# Engineering an antibody Fv against a Streptomyces zinc finger protein

The target is a zinc finger protein from Streptomyces, or possibly one domain of it.

Target sequence: MTEIVVYELDRPAAAPGGTQRRVRRVHVAPAAPGSHTVAGPRTLCGKDTFAMETTGLRPSEHPGEPWYPTEHASVACPDCDAVMEV

Starting Fv: VH: QVQLQESGPGLVKPSETLSLTCTVSGYSIISGDPWGWIRQPPGKGLEWIGSILLLELTRYNPSLKTRVTISVDTSKNQFSLKLSSVTAADTAVYYCARGEGDDDDDGGSDAHAFQIWGQGTMVTVSS VL: QSALTQPPSASGSPGQSVTISCTGTSSDIVGSFAASWYQQHPGKAPKLMIYENSERPSGVPDRFSGSKSGNTASLTVSGLQAEDEADYYCSSLLDSKTLVFGGGTKLTVL

Structure prediction before any mutation:
């Protein structure tokens, strides 16, 4: 199964007066059927992906490393992490 | 009381651009909730046109994607639909709607479910 | 043709239960399927009745219930009343970028 890393972003009200958006949580979702680049409808932890930013990162392309980018390790979803155990 | 009201021309000529505005009252659009456009041709089912989330993240129905733009005007508390190159097939009642953003880390979220709808506006595409 | 299949019609007598199905065409909908259900009376805007397969918005009577099994979501209307006669639509995501509605089911109260 191909997984794709997706970002849950801060809501705009958390940064009033600007368009600054931060990654609030990093999740992982199965790829949509027939795609390697579009995330499926829900993350491994069961959250709706409609408001999430799809990344170009697929954990299967980096075996032996954490599924999440190191710069976002502090906001990696623990429930997604538990499902990704290998 | 959150209220949504569609406005715009009820008649649009073929090949021109359909332009609608949804005015939001009783709630601030800067919250970043999902805002959607849905249409219904006479006697037919609902068709999702597109949504804008987090003020700038757009999602468009693939069958309309090349002709659709959804945008937000925060100063007027409005969001809008532009649908270019219209034909008679674009004749429909057009609804704007508000979804529920994820406010809760513990609960499920359903950013694609529309809780609050405008009353709809009929747009006819005719010469 | 929608990726969510509903029967075109359903019917029941007052006081009885009726169930309307909504079936996805892809195995990816299984397990991650989160259906919403809308009621629409003629000339009116749709009203959200169920979200996340089984949750009711405030103000929706508990005789409206939702469930999911595999790639099929179901809306059950128990204690059927005349005002339940309406069109019913399901909706769900096909992927992170694409929302679809089912074709609709006309519920008739006999």
């Amino acid at each position: 199964m191909t997984e794709i890393v997706v970002y849950e972003l801060d809501r705009p009200a958390a940064a009033p007066g600007g368009t600054q958006r931060r990654v609030r949580r990093v999740h992982v979702a199965p790829a949509a059927p027939g795609s390697h680049t579009v995330a499926g409808p829900r993350t491994l932890c069961g959250k709706d992906t409609f408001a999430m930013e799809t990344t170009g990162l697929r954990p299967s392309e980096h075996p032996g490393e954490p599924w999440y980018p190191t710069e976002h390790a502090s906001v990696a979803c623990p429930d997604c992490d538990a499902v990704m155990e290998v | 009381q959150v209220q949504l009201q569609e406005s715009g021309p009820g008649l649009v000529k073929p090949s021109e651009t359909l332009s609608l505005t949804c005015t939001v009252s009783g709630y601030s659009i800067i919250s970043g909730d999902p805002w959607g456009w849905i249409r219904q041709p006479p006697g037919k089912g609902l068709e999702w046109i597109g949504s804008i989330l987090l003020l700038e993240l757009t999602r468009y129905n693939p069958s309309l994607k090349t002709r659709v733009t959804i945008s937000v005007d925060t100063s007027k508390n409005q969001f809008s639909l532009k649908l270019s190159s219209v034909t008679a097939a674009d004749t429909a009642v057009y609804y704007c709607a508000r979804g529920e953003g994820d406010d809760d880390d513990d609960g499920g979220s359903d950013a694609h479910a529309f809780q609050i709808w405008g009353q709809g506006t009929m747009v006819t595409v005719s010469s | 043709q929608s990726a969510l299949t509903q029967p075109p019609s359903a019917s029941g007598s007052p006081g009885q239960s009726v169930t309307i199905s909504c079936t996805g065409t892809s195995s990816d909908i299984v397990g991650s399927f989160a259906a919403s259900w809308y009621q629409q009376h003629p000339g009116k805007a749709p009203k959200l009745m169920i979200y996340e397969n089984s949750e009711r918005p405030s103000g929706v009577p508990d005789r409206f219930s939702g469930s999911k099994s595999g790639n099929t979501a179901s809306l059950t209307v128990s204690g059927l009343q005349a005002e339940d006669e309406a069109d019913y639509y399901c909706s769900s995501l096909l992927d992170s970028k694409t929302l679809v509605f089912g074709g609709g089911t006309k519920l008739t109260v006999l």

Binder residues are marked VH or VL, and unmarked residues belong to the target. Numbering runs sequentially along each chain. All structures and effects on binding described here come from computation, not experiment.

In the starting model, the Fv gathers around target Phe50, packing against it with VH Trp48, Ser51, Leu53, Arg59, Ala111 and His112 and with VL Leu93. On one flank, VH Asp33 and Glu56 form salt bridges with Arg11 and Arg21. On the other, the VL loops lie along the target from Val38 to Arg42. Each step alters the parent, the best design so far.

Step 1. Carrying VH Ser31Asp + VL Ser96Tyr, the binder is predicted to bind far worse than the parent. No reliable pose emerges. In the parent, VH Ser31 bonds to Arg11 through its backbone, while VL Ser96 hydrogen-bonds to the Ala39 backbone through both main chain and side chain. Tyrosine probably cannot reproduce that close fit, though either change could be responsible. The parent stays.

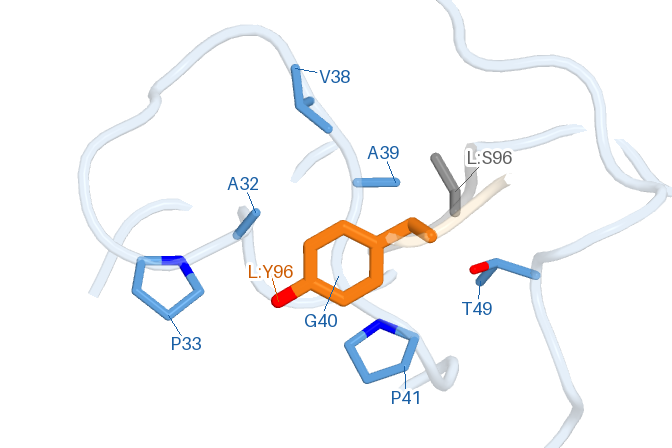
VL Ser96Tyr near target Val38, Ala39 and Thr49, with the old side chain gray, the new one orange and target residues blue. Only one of the repeated predictions is pictured each time, with dashes for its possible hydrogen bonds; only those that persist from model to model count as bonds in the text.

Step 2. VH Gly101Ile + VL Val30Glu, in CDR-H3 and CDR-L1, strengthens predicted binding. VH Gly101 only grazes Arg11, whereas isoleucine makes a backbone hydrogen bond to it and packs against Ala51. VL position 30 has no lasting contact before or after. The added nonpolar packing is the likelier cause, although the changes are not tested separately. Both are carried forward.

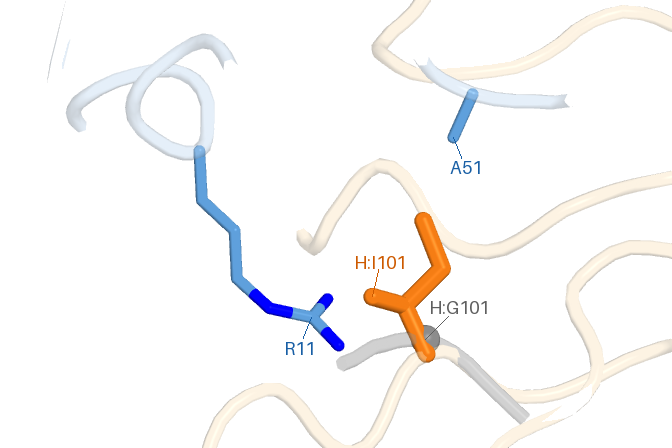
VH Gly101Ile with target Arg11 and Ala51.

Step 3. The expected effect of VH Arg59Asn + VL Asp95Trp on affinity is strongly detrimental. VH Asn59 still touches Phe50 but lacks the arginine's hydrogen bonds to the backbone of Phe50 and Met52, presumably being too short. VL Trp95 trades Val38 for a broad patch spanning Pro30 to Pro33, Gly40 and Pro41. The pose shifts, and VH Trp48 and Ser51 leave Phe50, so new surface at the edge may come at the centre's expense. Neither change is kept.

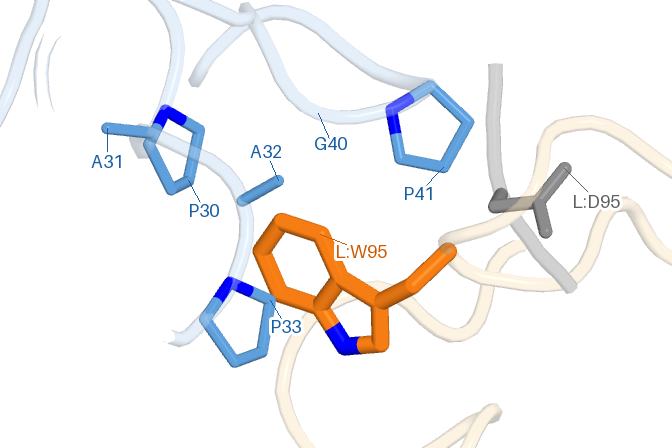
VL Asp95Trp with target Pro30, Pro33 and Pro41, the old binder superposed on the new pose.

Step 4. With VH Arg59Lys + VH Gly108Arg + VL Lys97Glu, the binder is modelled as binding more tightly. VH Lys59, also long and positive, preserves the bonds to the Phe50 and Met52 backbone. VL Glu97 packs on Val38 and hydrogen-bonds to Thr54, where the lysine made only glancing contact. VH Arg108 merely brushes Asp48, while VH Leu57 gains packing on Met52 and Glu53. Credit cannot be divided, and all three changes enter the parent.

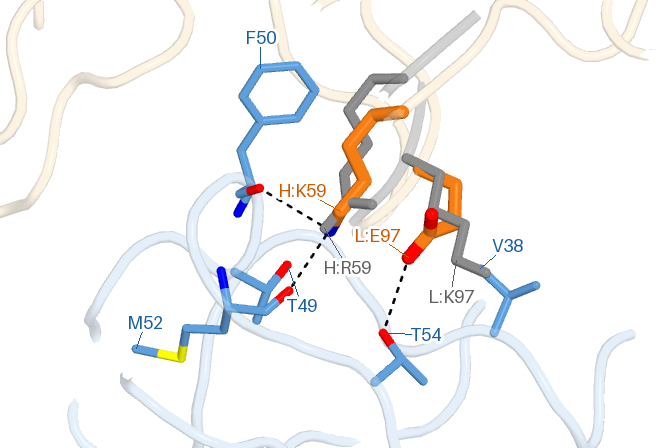
VH Arg59Lys and VL Lys97Glu with target Val38, Phe50, Met52 and Thr54.

Step 5. Carrying VH Arg108Ser + VL Ala34Ser + VL Leu93Glu + VL Asp95Thr, the binder is expected to bind much worse. The model cannot place it with confidence. The first two positions scarcely touch the target in the parent, but VL Leu93 packs on Pro41 and Phe50, and VL Asp95 on Val38. A charged carboxylate against the proline and phenyl rings is one plausible cost. The variant is dropped.

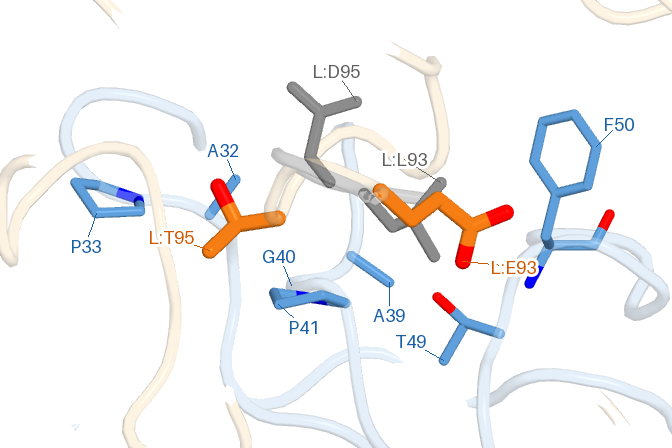
VL Asp95Thr and VL Leu93Glu near target Pro41 and Phe50, superposed on the parent's pose.

Step 6. VH Ile30Ser + VH Ala111Thr, in CDR-H1 and CDR-H3, leaves predicted binding about as it is. VH position 30 stays marginal beside Pro12. VH Thr111 adds hydrogen bonds to Asp48 and the Ala51 backbone, where alanine has only slight contact in the parent. These bring no evident gain, perhaps because they replace bonds to water. The parent is retained.

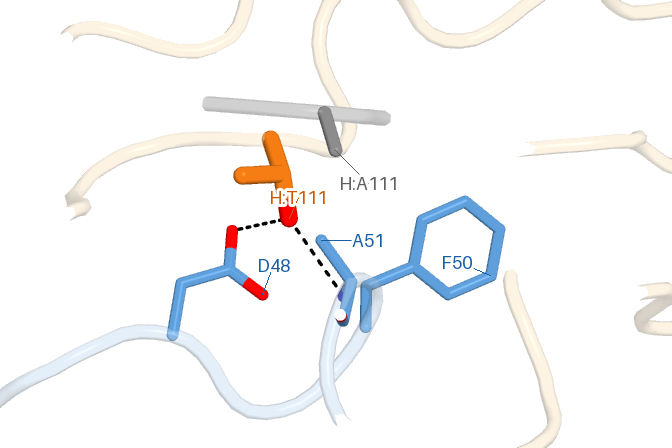
VH Ala111Thr with target Asp48, Phe50 and Ala51.

Step 7. Little effect on affinity is expected from VH Ser51Val + VH Leu53Asn + VH Leu55Ile + VL Leu93Ile. VH Val51 and VL Ile93 maintain their predecessors' packing on Phe50. VH Asn53 gives up the leucine's packing on Phe50 and Ala51, and VH Ile55 loosens from Pro12, but VL Leu99 now reaches Phe50. The ring's surroundings seem to tolerate modest rearrangement. Nothing is carried forward.

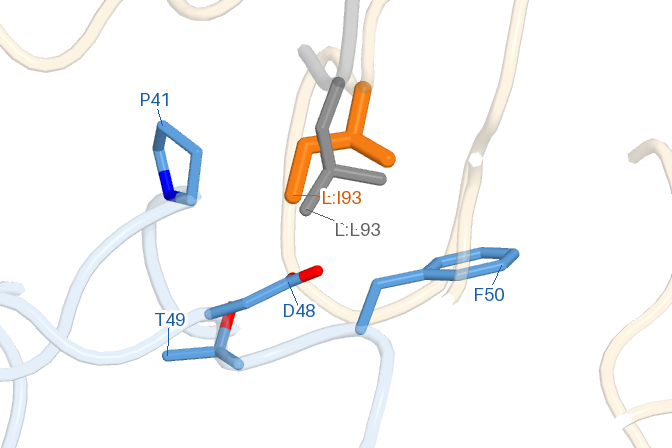
VL Leu93Ile with target Pro41 and Phe50.

Step 8. With VH Ser31Glu + VH Lys59Glu + VH Ile101Asp, predicted binding is far weaker. No dependable complex is obtained. Glutamate cannot donate the hydrogen bonds that VH Lys59 makes to backbone carbonyls, and aspartate removes the nonpolar side chain of VH Ile101 from Ala51. VH positions 31 and 101 both adjoin Arg11, yet any attraction to its charge apparently fails to compensate. The parent stands.

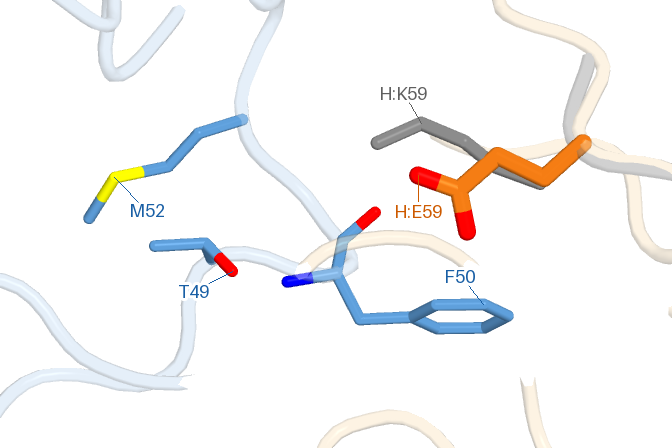
VH Lys59Glu near target Thr49, Phe50 and Met52, superposed on the parent's pose.

Step 9. Carrying VH Glu56Asp + VH Leu57Ala + VH Ile101Thr + VL Ser96Gly, the binder is computed to bind far worse. Its placement is uncertain. Every side chain shrinks, including VH Leu57, which covers Ala51 to Glu53 in the parent, and VH Ile101 beside Ala51. VL Gly96 lacks the hydroxyl that bonds to Ala39 and Thr54. Several losses may add together, and the changes are discarded.

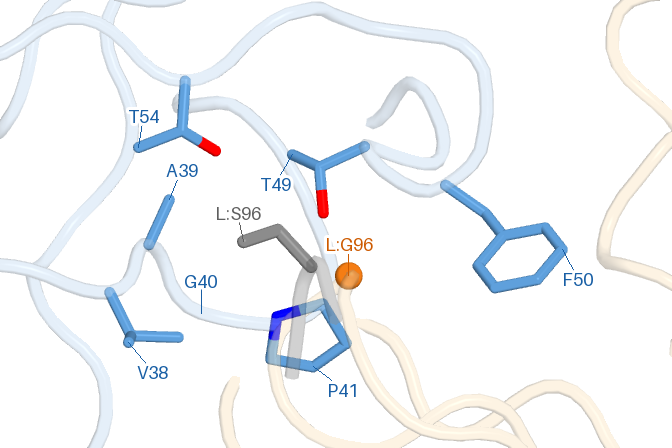
VL Ser96Gly near target Ala39, Thr49 and Thr54, superposed on the parent's pose.

Step 10. VH Ser31Leu + VL Ser27Met + VL Leu93Asn, in CDR-H1, CDR-L1 and CDR-L3, leaves modelled binding essentially unchanged. VH Leu31 keeps the backbone bond to Arg11, and VL Met27 packs on Pro33. VL Asn93 remains against Pro41 and Phe50 while hydrogen-bonding to Asp48 and the Pro41 backbone, so this site can accept a neutral polar group. Lost packing by VH Leu53 and Leu57 may offset the gains. The parent stays.

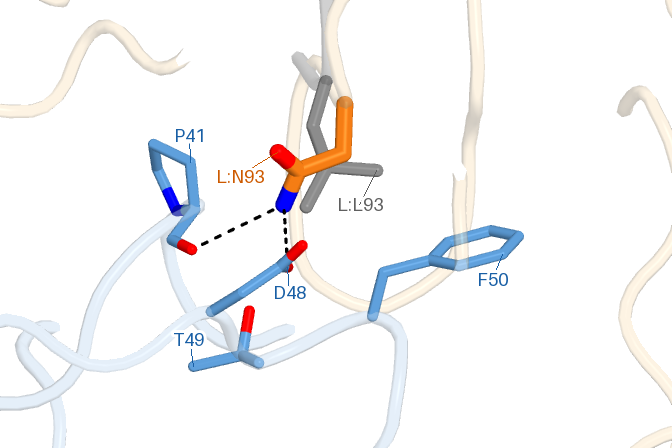
VL Leu93Asn with target Pro41, Asp48 and Phe50.

Step 11. The predicted effect of VH Lys59Tyr + VL Leu93Tyr on affinity is severely detrimental. The model settles on no trustworthy arrangement. Both original residues pack on Phe50, so two added aromatic rings may crowd it. The lysine's charged hydrogen-bond donor also disappears. Neither change is adopted.

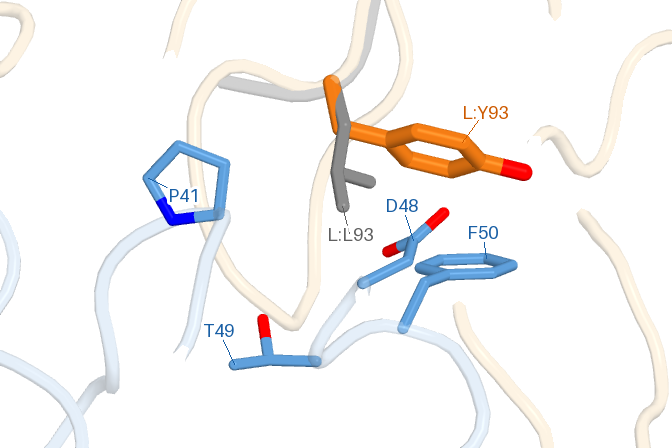
VL Leu93Tyr with target Pro41, Asp48 and Phe50.

Step 12. With VH Glu56Asp + VH Asp105Lys + VL Gly31Leu, the binder is expected to bind about as tightly as before. VH Asp56 forms a salt bridge with Arg21, which the glutamate only skims in the parent. VH Lys105 loses the aspartate's bridge to Arg24 and backbone bond to Lys47, and VL Leu31 finds no steady partner. The gain and losses may cancel, or each may be small. The parent is unchanged.

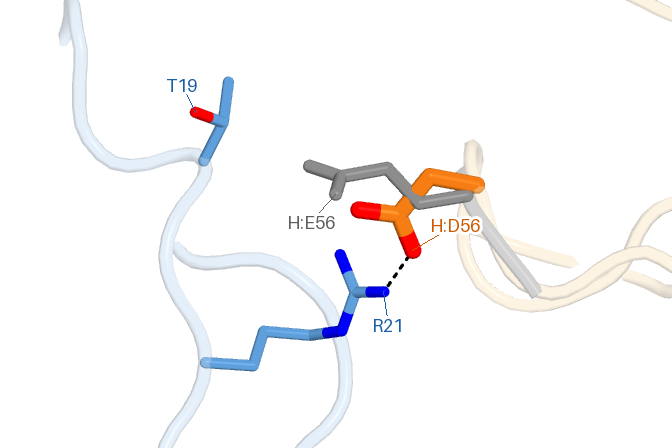
VH Glu56Asp with target Thr19 and Arg21.

Step 13. Carrying VH Leu55Thr + VH Arg108Gly + VL Asp95Tyr, the binder is predicted to bind much worse. VH Thr55 moves from Pro12 to Leu9, Asp10 and Arg11, VH Gly108 has no stable contact, and VL Tyr95 adds Ala32 to its contact with Val38. Meanwhile VH Asp33 loses its salt bridge to Arg11, VH Leu53 leaves Phe50 and VH Leu54 leaves Leu9. As in step 3, an aromatic at VL position 95 accompanies disruption elsewhere, without being proven the cause. The variant is set aside.

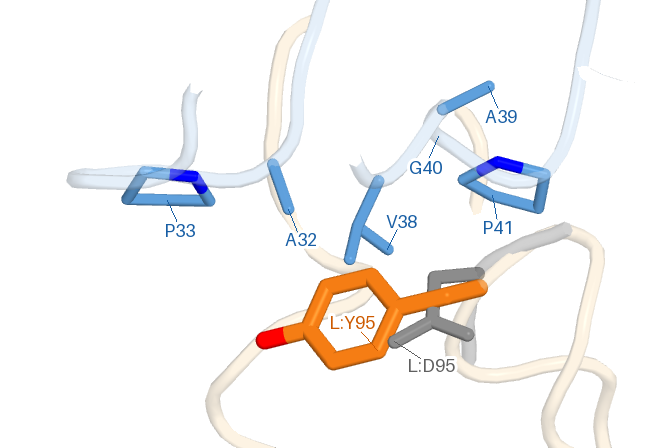
VL Asp95Tyr with target Ala32, Pro33 and Val38.

Step 14. VH Glu56Gly + VH Lys59Tyr + VL Glu97Arg, in CDR-H2 and CDR-L3, greatly weakens predicted binding. VH Tyr59 packs on Phe50 but makes neither of the lysine's backbone bonds. VL Arg97 keeps Val38 but loses the bond to Thr54, and VH Gly56 makes no lasting contact. Together with step 3, this suggests that packing alone is insufficient at VH position 59. The parent is kept.

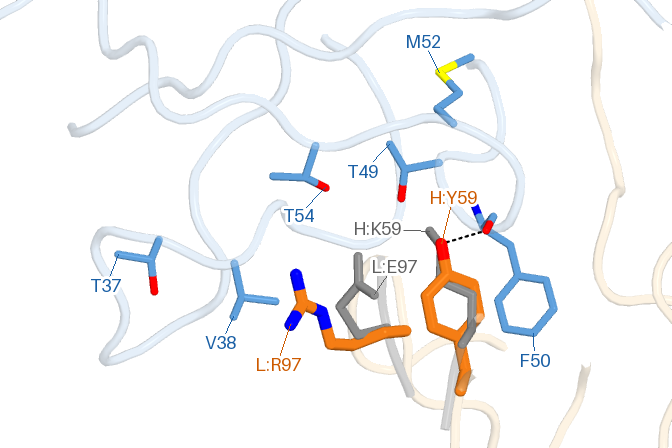
VH Lys59Tyr and VL Glu97Arg with target Val38, Phe50, Met52 and Thr54.

Step 15. No appreciable effect on affinity is expected from VH Asp105Thr + VH Ser109Gly. VH Thr105 gives up the Arg24 salt bridge and only brushes Lys47, while VH Gly109 loses a faint contact with Asp48. The bridge has now been removed twice without a net penalty, so it probably contributes little. Neither change is retained.

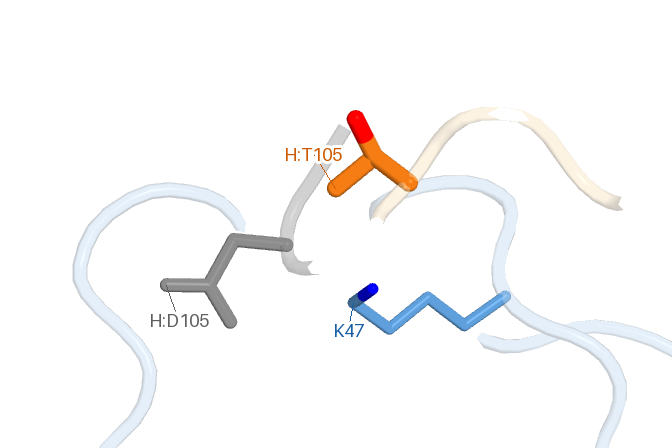
VH Asp105Thr with target Lys47, the old binder superposed on the new pose.

Step 16. With VH Lys59Leu + VL Ser96Ile, computed binding is far weaker. No credible pose is found. Both changes replace a hydrogen-bonding side chain with hydrocarbon, which would leave backbone groups of Phe50, Met52 and Ala39 without their partners. The parent remains.

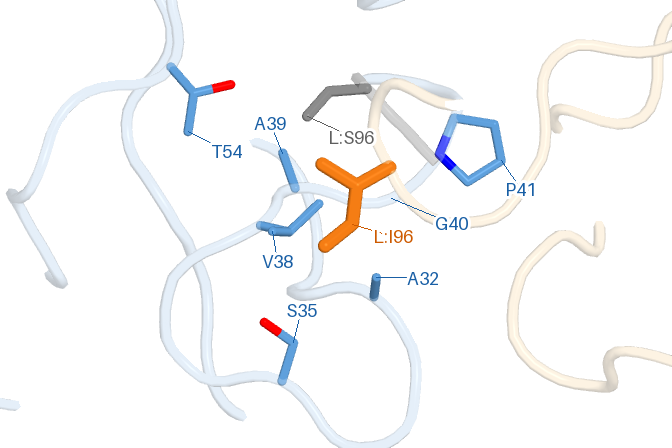
VL Ser96Ile near target Val38, Ala39 and Thr54, superposed on the parent's pose.

Step 17. Carrying VH Asp106Asn + VH Asp110Thr + VL Ser32Tyr + VL Ala34Val, the binder is predicted to bind better. VH Asn106, at a position previously out of contact, packs on Glu8 and hydrogen-bonds to it and to the Leu9 backbone. VH Thr110 makes no steady contact, but shedding two negative charges may ease the approach to an acidic surface. VL Tyr32 keeps the serine's hold on Arg42 and extends to Gly46, while VL Val34 packs on Arg42, which alanine only grazes. All four changes are kept, their separate contributions unknown.

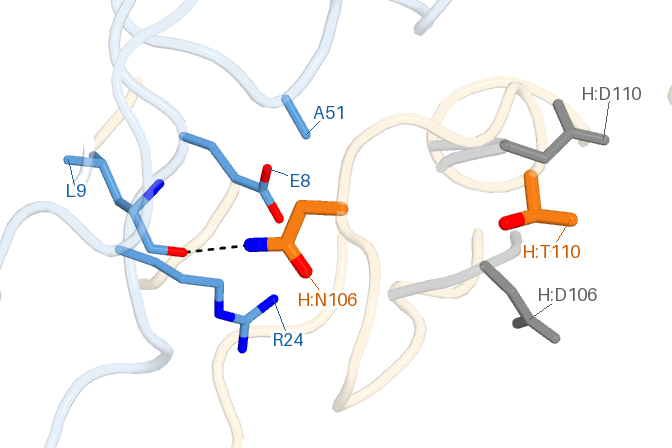
VH Asp106Asn and VH Asp110Thr with target Glu8, Leu9, Arg24 and Ala51, the old binder superposed on the new pose.

This design, combining steps 2, 4 and 17, is the best overall. Its interface is modelled with confidence, and it is predicted to bind far better than the starting Fv.

Final Fv: VH: QVQLQESGPGLVKPSETLSLTCTVSGYSIISGDPWGWIRQPPGKGLEWIGSILLLELTKYNPSLKTRVTISVDTSKNQFSLKLSSVTAADTAVYYCARGEIDDDDNGRSTAHAFQIWGQGTMVTVSS VL: QSALTQPPSASGSPGQSVTISCTGTSSDIEGYFVASWYQQHPGKAPKLMIYENSERPSGVPDRFSGSKSGNTASLTVSGLQAEDEADYYCSSLLDSETLVFGGGTKLTVL

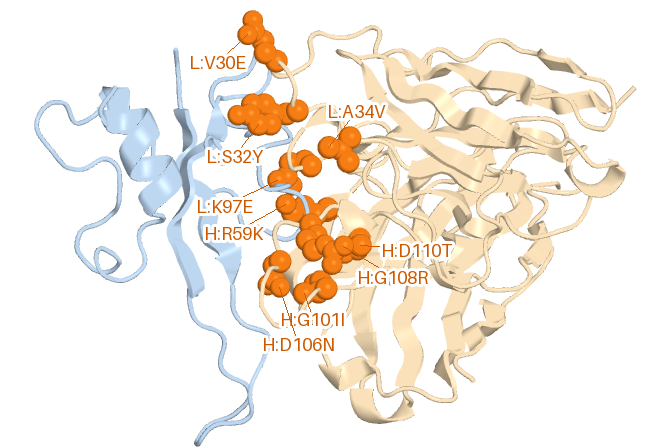
The final complex, with the target pale blue, the binder pale orange and side chains that differ from the start as orange spheres.

The predictions favor a binder that encloses Phe50 and satisfies the target backbone nearby, although every step combines changes and so single preferences remain inferences. VH position 59 appears to need a long, positive donor, lysine or arginine, for the Phe50 and Met52 carbonyls. VL position 96 appears to need serine's small hydroxyl side chain beside Ala39. Every other replacement at either site belongs to a much poorer variant. VL position 93 accepts a medium-sized, uncharged residue against Pro41 and Phe50.

Around this centre, the models favor nonpolar isoleucine at VH 101 near Arg11 and Ala51, leucine at VH 57 along Ala51 to Glu53, and the salt bridge from VH Asp33 to Arg11. They also favor glutamate at VL 97 for Thr54, a neutral amide at VH 106 beside Glu8, and larger side chains at VL 32 and 34 against Arg42.

The changes to avoid, on this evidence, are glutamate or tyrosine at VL 93, aromatics at VL 95, acids at VH 31, and smaller polar residues at VH 101. Extra contacts at the edge are not expected to make up for loosening the hold on Phe50 and Arg11.